# Editing a nanobody against a Lysobacter response regulator

The target is a response regulator from Lysobacter: MRLLIVEDELPLAEVMAAGLEASGYHVWHTDNVSHAIALADEHRFDCAVLDVELGQQSGCEVADHLVAIKLPFFFATGAGDGAIPARLAAYSVLAKPFTLAKLVSFIERIATPQ

The starting nanobody, numbered sequentially along its chain: QVQLVESGGGLVQAGGSLRLSCAASGLTISYASMGWFRQAPGKEREFVAAISQFGSTKYADSVKGRFTISRDNSKNTQYLQMNSLKPEDTAVYYCAATLRYFRYREEDFDYWGQGTQVTVSS

A model of the two together, with the target as the first chain:
Amino acid sequence: MRLLIVEDELPLAEVMAAGLEASGYHVWHTDNVSHAIALADEHRFDCAVLDVELGQQSGCEVADHLVAIKLPFFFATGAGDGAIPARLAAYSVLAKPFTLAKLVSFIERIATPQ
Amino acid sequence: QVQLVESGGGLVQAGGSLRLSCAASGLTISYASMGWFRQAPGKEREFVAAISQFGSTKYADSVKGRFTISRDNSKNTQYLQMNSLKPEDTAVYYCAATLRYFRYREEDFDYWGQGTQVTVSS
């Protein structure tokens, strides 16, 4: 299963990537909107995990693109993150902090298998 | 469109040092796992070292303590510092890259350089 992680907190991104790779997933990572969109267009992913805040950018811009190309995703958000707009309110949200087990359970529920 | 170009190879006396460089184009190394492999004449290509996009490293047992992998994201270039060189380090050294998180196996790397010769004389 091929996963895209869009996360600008690099220590967290590494823990997520390492844990998911050890669990048998294949993980790609980026920290910005334009690269996330490019990866999603160039590769076939089964699921994406999106941080809402990507520095000065919003993961909701990535989400809009993923909706258009029908790539399953969910948000990973912390208490200080910006609001998810109404157009995206129906999509799943994993609250930070989370365990690897909970991250995997969200992926397995939401992903489209290869 | 992705190119990896190795440089810094050459002839060196045993106990000496070399630094290999791998300049990447068409790929941003800050989002990639980068590696070095080597192939001596008549042998299979073997893993030497790798560095993940997050800075985590792995080395083959034969080079631990002597070789150091590093990168400079601003120059889109990775390096292999080779110290205390031995004749058994003589090989063609290949730069490798993948956009996946941290891979050690040859089959997991998508992009390869042309190789640079390192020759260690006794």

All structures and outcomes described here are computed predictions, and none comes from an experiment.

## Mutant 1

Q: What does R100P do in the binder's CDR3 loop?

A: Predicted affinity is about level with the starting design, which remains the template. Arg100 forms a salt bridge with target Glu21 and lies against His26 and Trp28. Proline keeps only the Trp28 contact, while binder Phe54 picks up target Ala17, so this salt bridge seems dispensable.

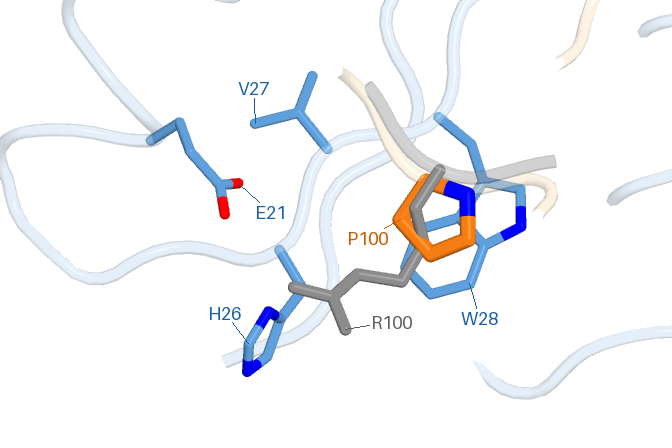
R100P, with the old side chain gray, the new one orange, and target Glu21, His26, Val27 and Trp28 blue. Only one of the repeated predictions is pictured each time, with dashes for its possible hydrogen bonds; some don't hold up in repeat predictions, and the text doesn't count them.

## Mutant 2

Q: How does Q53Y in CDR2 fare?

A: It brings a large predicted loss. Gln53 only grazes target His29, and with tyrosine the binder cannot be placed reliably. The ring may be too bulky here.

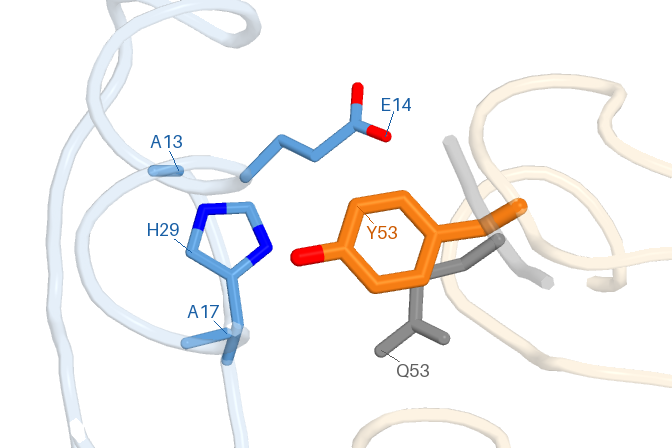
Q53Y beside target Ala13, Glu14, Ala17 and His29.

## Mutant 3

Q: What happens with Y31H in CDR1 and Y101F in CDR3?

A: The mutant underperforms in silico, and its binding mode is uncertain. In the template, Tyr31 rests on target Thr30, Asp31 and His35 and hydrogen-bonds to Asp31 and Asn32. Tyr101 covers target Ala17, Ala18 and Glu21, with a backbone-to-backbone hydrogen bond to Val27. Either the smaller ring at 31 or the missing hydroxyl at 101 could be responsible.

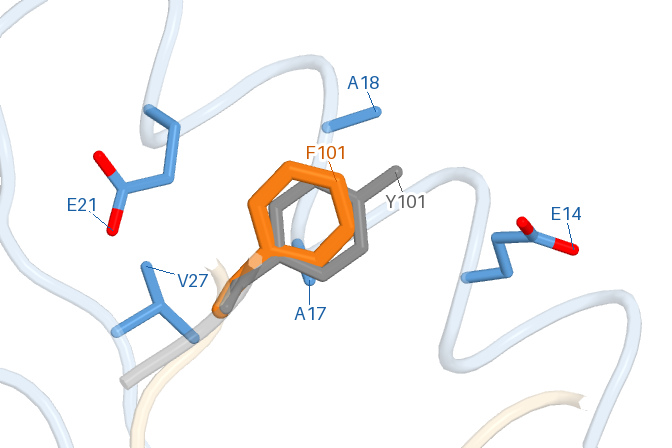
Y101F near target Ala17, Ala18, Glu21 and Val27.

## Mutant 4

Q: What comes of pairing S56Y in CDR2 with R100H?

A: Predicted affinity is lower. The edits replace the serine that hydrogen-bonds to target Glu14 and an arginine that pairs with target Glu21. The new contacts are unresolved. Since position 100 tolerates proline, bulk at 56 is a plausible but unproven cause.

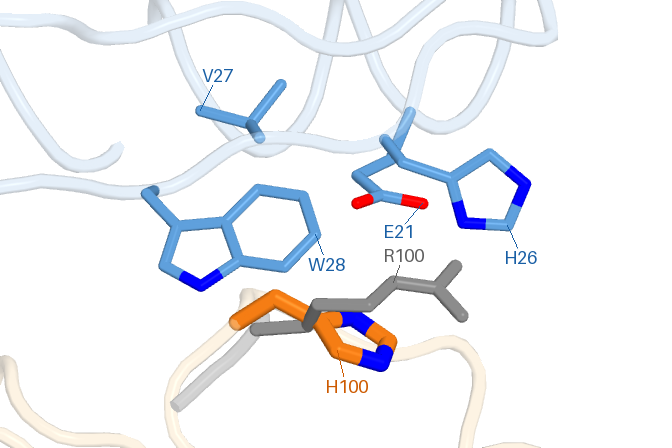
R100H beside target Glu21, His26 and Trp28.

## Mutant 5

Q: What is the effect of F54L in CDR2?

A: This mutant is expected to be a much weaker binder. Phe54 sits against Leu10, Ala13 and Glu14 on a target helix and His29 on a strand. Leucine yields no dependable complex, suggesting that hydrophobicity alone cannot replace the broad, flat ring.

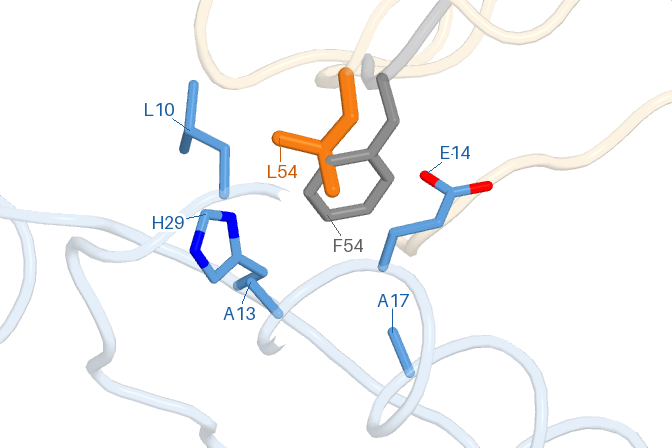
F54L among target Leu10, Ala13, Glu14 and His29.

## Mutant 6

Q: How do S56T and Y101D fare together?

A: The predicted loss is large, and the binder's placement is unclear. Aspartate would strip the aromatic cover from target Ala17 and Ala18 and put negative charge near Glu21. Threonine might also disturb the hydrogen bond to target Glu14.

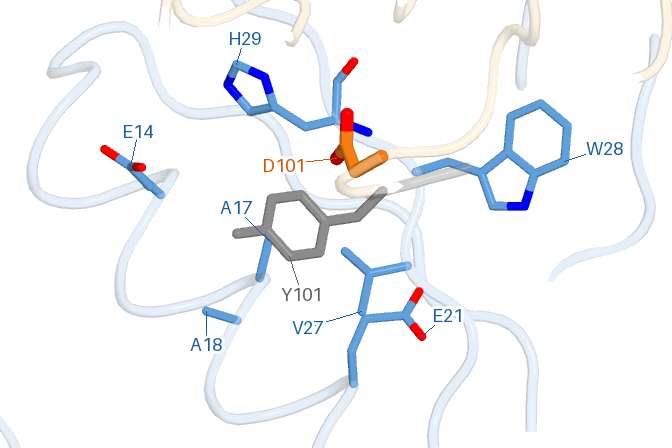
Y101D near target Ala17, Ala18, Glu21 and Val27.

## Mutant 7

Q: What does R100I do?

A: Predicted affinity is essentially unchanged, and the template keeps arginine. Isoleucine gives up the salt bridge to target Glu21 but still leans on His26 and Trp28, while binder Arg103 gains a hydrogen bond to target His26. As with proline, nonpolar contact appears sufficient.

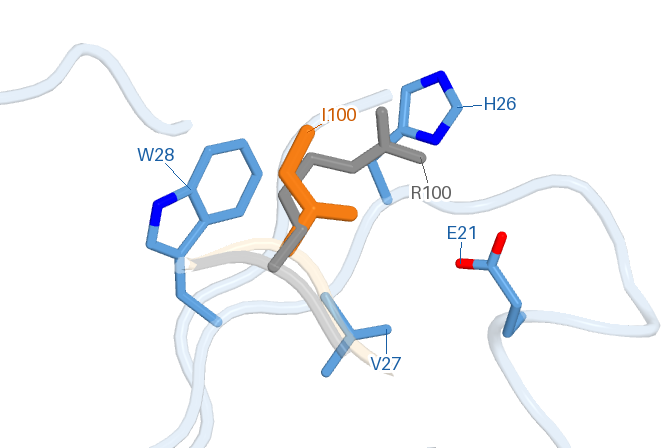
R100I beside target Glu21, His26 and Trp28.

## Mutant 8

Q: What follows from S56E with Y101F?

A: The pair underperforms in silico, leaving no trustworthy contacts to inspect. Glutamate at 56 could repel target Glu14, the serine's former partner. However, Y101F also appears in mutant 3 and may carry its own cost.

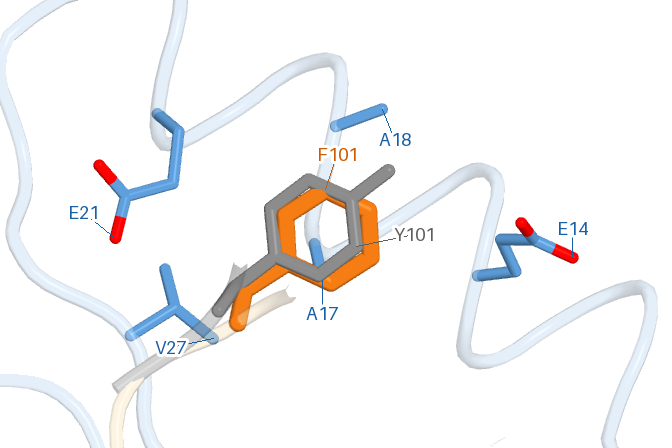
Y101F with target Glu14, Ala17, Ala18 and Glu21.

## Mutant 9

Q: How does the design respond to F54T?

A: Predicted affinity is lower, with no clear binding geometry. Small, polar threonine probably cannot span the patch from target Leu10 to His29. Like leucine, it points to a preference for phenylalanine.

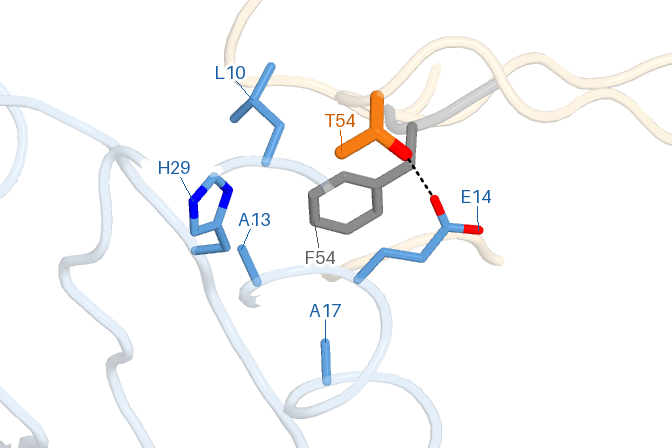
F54T among target Leu10, Ala13, Glu14 and His29.

## Mutant 10

Q: What do Y31R and F54Y do together?

A: They cause a large predicted loss, and the complex cannot be modelled with confidence. Arginine removes the ring lying against target His35, while tyrosine adds a hydroxyl to the largely nonpolar contact with target Leu10 and Ala13. Either might be costly.

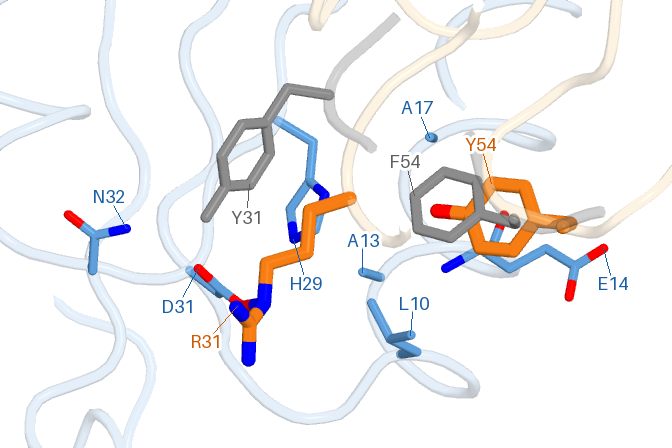
F54Y and Y31R with target Leu10, Ala13, His29, Asp31 and Asn32.

## Mutant 11

Q: What happens with I29V and S30R in CDR1?

A: The result is a predicted gain, and this mutant becomes the template. Neither original residue holds a lasting contact with the target, nor does Val29, but Arg30 forms a salt bridge with Asp31 in a target loop. That charge pair is the likely explanation, although the edits are not tested separately.

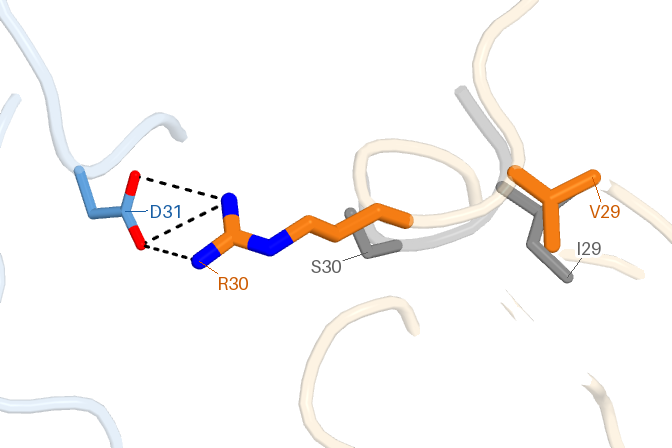
S30R and I29V with target Asp31.

## Mutant 12

Q: How do R100S and Y101L affect the new template?

A: A weaker binder is expected, and its orientation is uncertain. Serine offers little surface to target His26 and Trp28, and leucine may cover target Ala17 and Ala18 less well than tyrosine does.

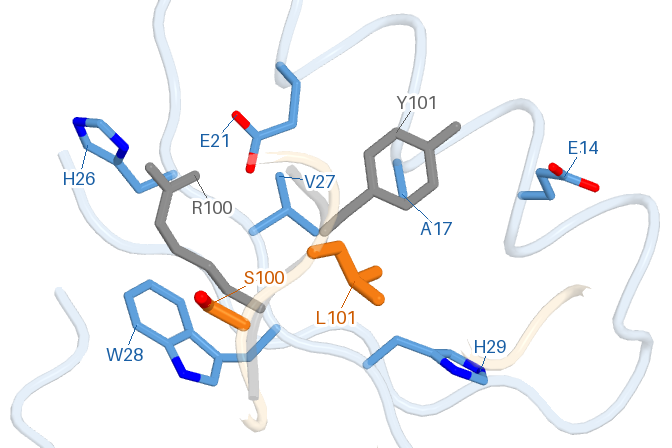
Y101L and R100S near target Ala17, Glu21, His26 and Trp28.

## Mutant 13

Q: What comes of Y31L in CDR1 with L99Y in CDR3?

A: The mutant outperforms the template in silico, and both edits carry forward. Leu31 keeps the contact with target His35 but loses the hydrogen bond to Asn32. Whereas Leu99 only brushes target Trp28 and His43, Tyr99 settles against His35 and Leu39 on a target helix.

Elsewhere, binder Tyr111 gains a hydrogen bond to target Glu42, and binder Arg103 loses its packing against target Glu21. Fuller coverage of the helix bearing His35 plausibly outweighs what is given up.

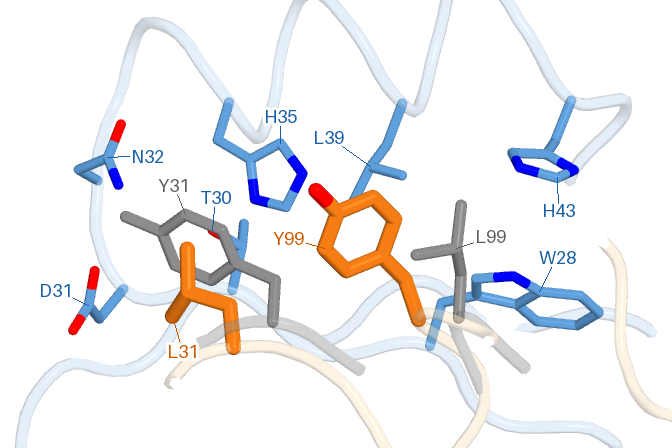
Y31L and L99Y with target Trp28, Asn32, His35, Leu39 and His43.

## Mutant 14

Q: What does R105K in CDR3 do?

A: Predicted affinity is higher, so Lys105 joins the template. Both side chains are positively charged and neither touches the target consistently, so the contacts do not explain this result.

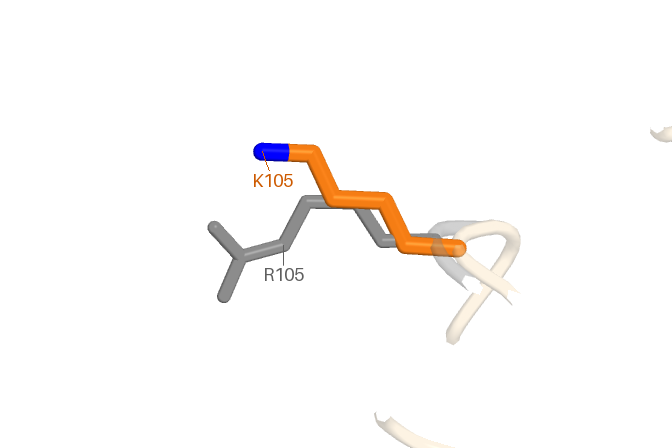
R105K, with no target residue close enough to draw.

## Mutant 15

Q: How do S33D in CDR1 and D108Y in CDR3 fare?

A: They give a predicted loss. Neither position steadily engages the target before or after. Binder Gln53 gains a hydrogen bond to target His29, but binder Arg103 loses its salt bridge to target Glu21, perhaps through a shift in loop shape.

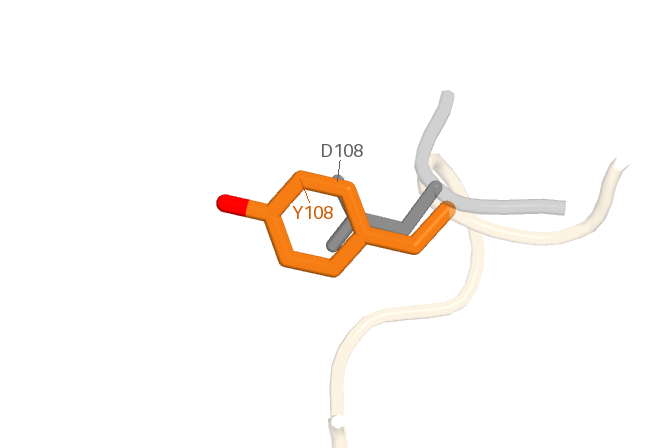
D108Y, with no target residue within drawing range.

## Mutant 16

Q: What is the effect of S52T with Q53Y in CDR2?

A: Predicted affinity is far lower. Neither position has a stable target contact in the template. Thr52 adds none, while Tyr53 reaches target Leu10 and His29. Binder Phe54 already uses both, so the neighboring rings may compete for room.

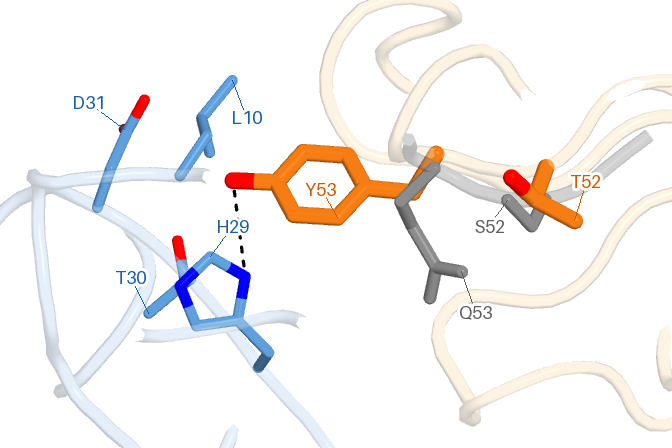
Q53Y and S52T near target Leu10, His29, Thr30 and Asp31.

## Mutant 17

Q: What happens when Q53Y accompanies D108Y?

A: The mutant underperforms in silico by a wide margin. Unlike glutamine, Tyr53 presses on target Leu10 and His29 and hydrogen-bonds to Asp31. Tyr108 merely skims target Glu21. These added contacts do not account for the decline.

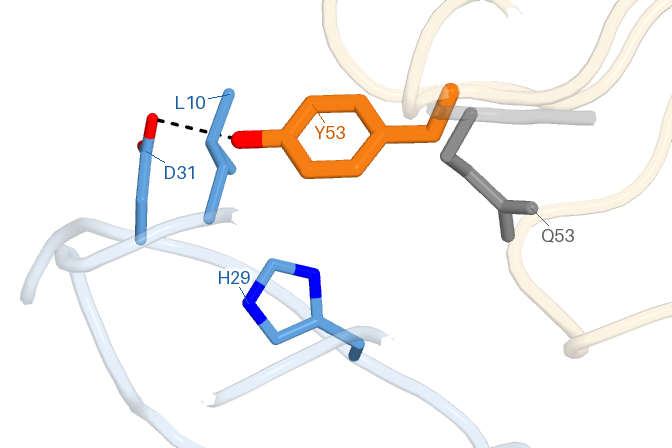
Q53Y beside target Leu10, His29 and Asp31.

## Mutant 18

Q: How does Q53Y fare with F109Y in CDR3?

A: A much weaker binder is expected. Position 109 makes no lasting target contact with either ring. Tyr53 meets target His29 through packing and a hydrogen bond, and the backbones of binder Tyr99 and target His29 now pair. Binder Phe54 loses its contact with that histidine, consistent with competition from Tyr53.

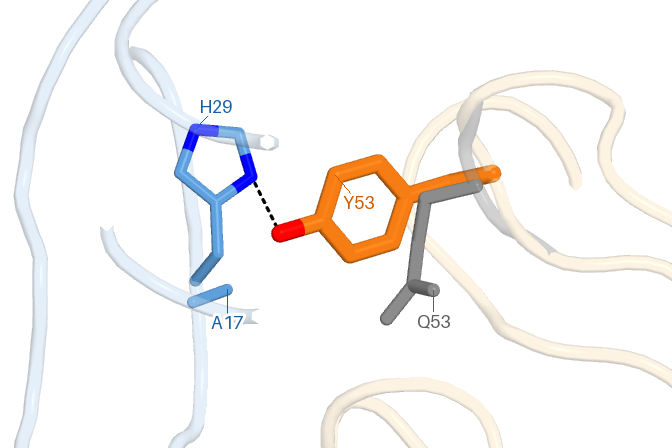
Q53Y beside target Ala17 and His29.

## Mutant 19

Q: What do S33D and Q53Y do together?

A: The outcome is a predicted loss, so the template stands. Asp33 gains a hydrogen bond to target His29, and Tyr53 lies against target Leu10 and His29. Binder Phe54 adds target Ala17, and binder Tyr99 adds backbone hydrogen bonding to target His29. Crowding or the cost of burying a charge may offset these new contacts.

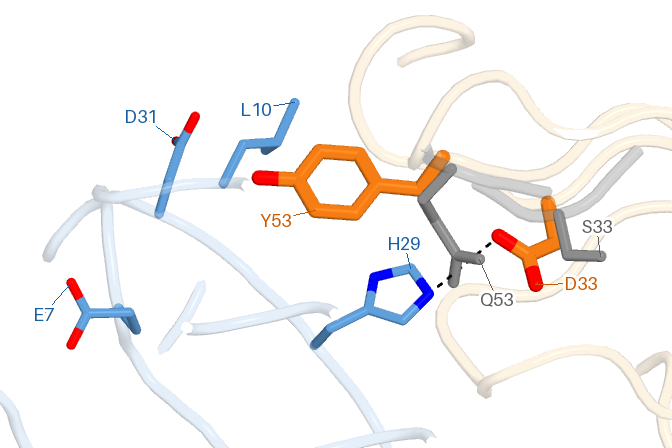
Q53Y and S33D with target Glu7, Leu10, His29 and Asp31.

## What the predictions favor

The best design is mutant 14, carrying I29V, S30R, Y31L, L99Y and R105K. Its predicted affinity is far higher than the starting design's, and its interface is modelled with moderate confidence.

Its sequence: QVQLVESGGGLVQAGGSLRLSCAASGLTVRLASMGWFRQAPGKEREFVAAISQFGSTKYADSVKGRFTISRDNSKNTQYLQMNSLKPEDTAVYYCAATYRYFRYKEEDFDYWGQGTQVTVSS

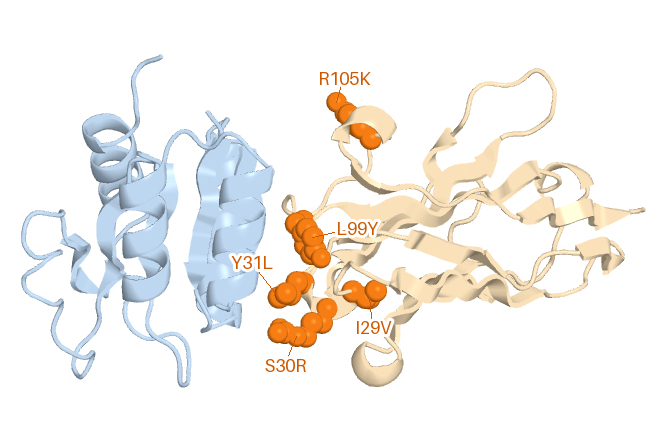
The final complex, with the target pale blue, the binder pale orange and side chains that differ from the start as orange spheres.

The predictions favor aromatic side chains on the target's helices: binder Phe54 against target Leu10 and Ala13, Tyr101 against Ala17 and Ala18, and Tyr99 against His35 and Leu39. Tyr101 also pairs its backbone with target Val27. Alongside Tyr99, a leucine at binder position 31 serves to cover target His35.

Around these rings, the target's acidic residues suit positive or hydrogen-bonding partners: binder Arg30 for target Asp31, Arg103 for Glu21, and Tyr111 for Glu42. Binder position 100 accepts arginine, isoleucine or proline, each of which touches target Trp28. Lysine is preferred to arginine at 105, for reasons the contacts do not reveal.

The clearest edits to avoid are Q53Y, even where it adds contacts, and smaller side chains in place of Phe54. Replacing Tyr101 or Ser56, or introducing Asp33 or Tyr108, is also disfavored in the predictions, though that evidence comes only from paired edits.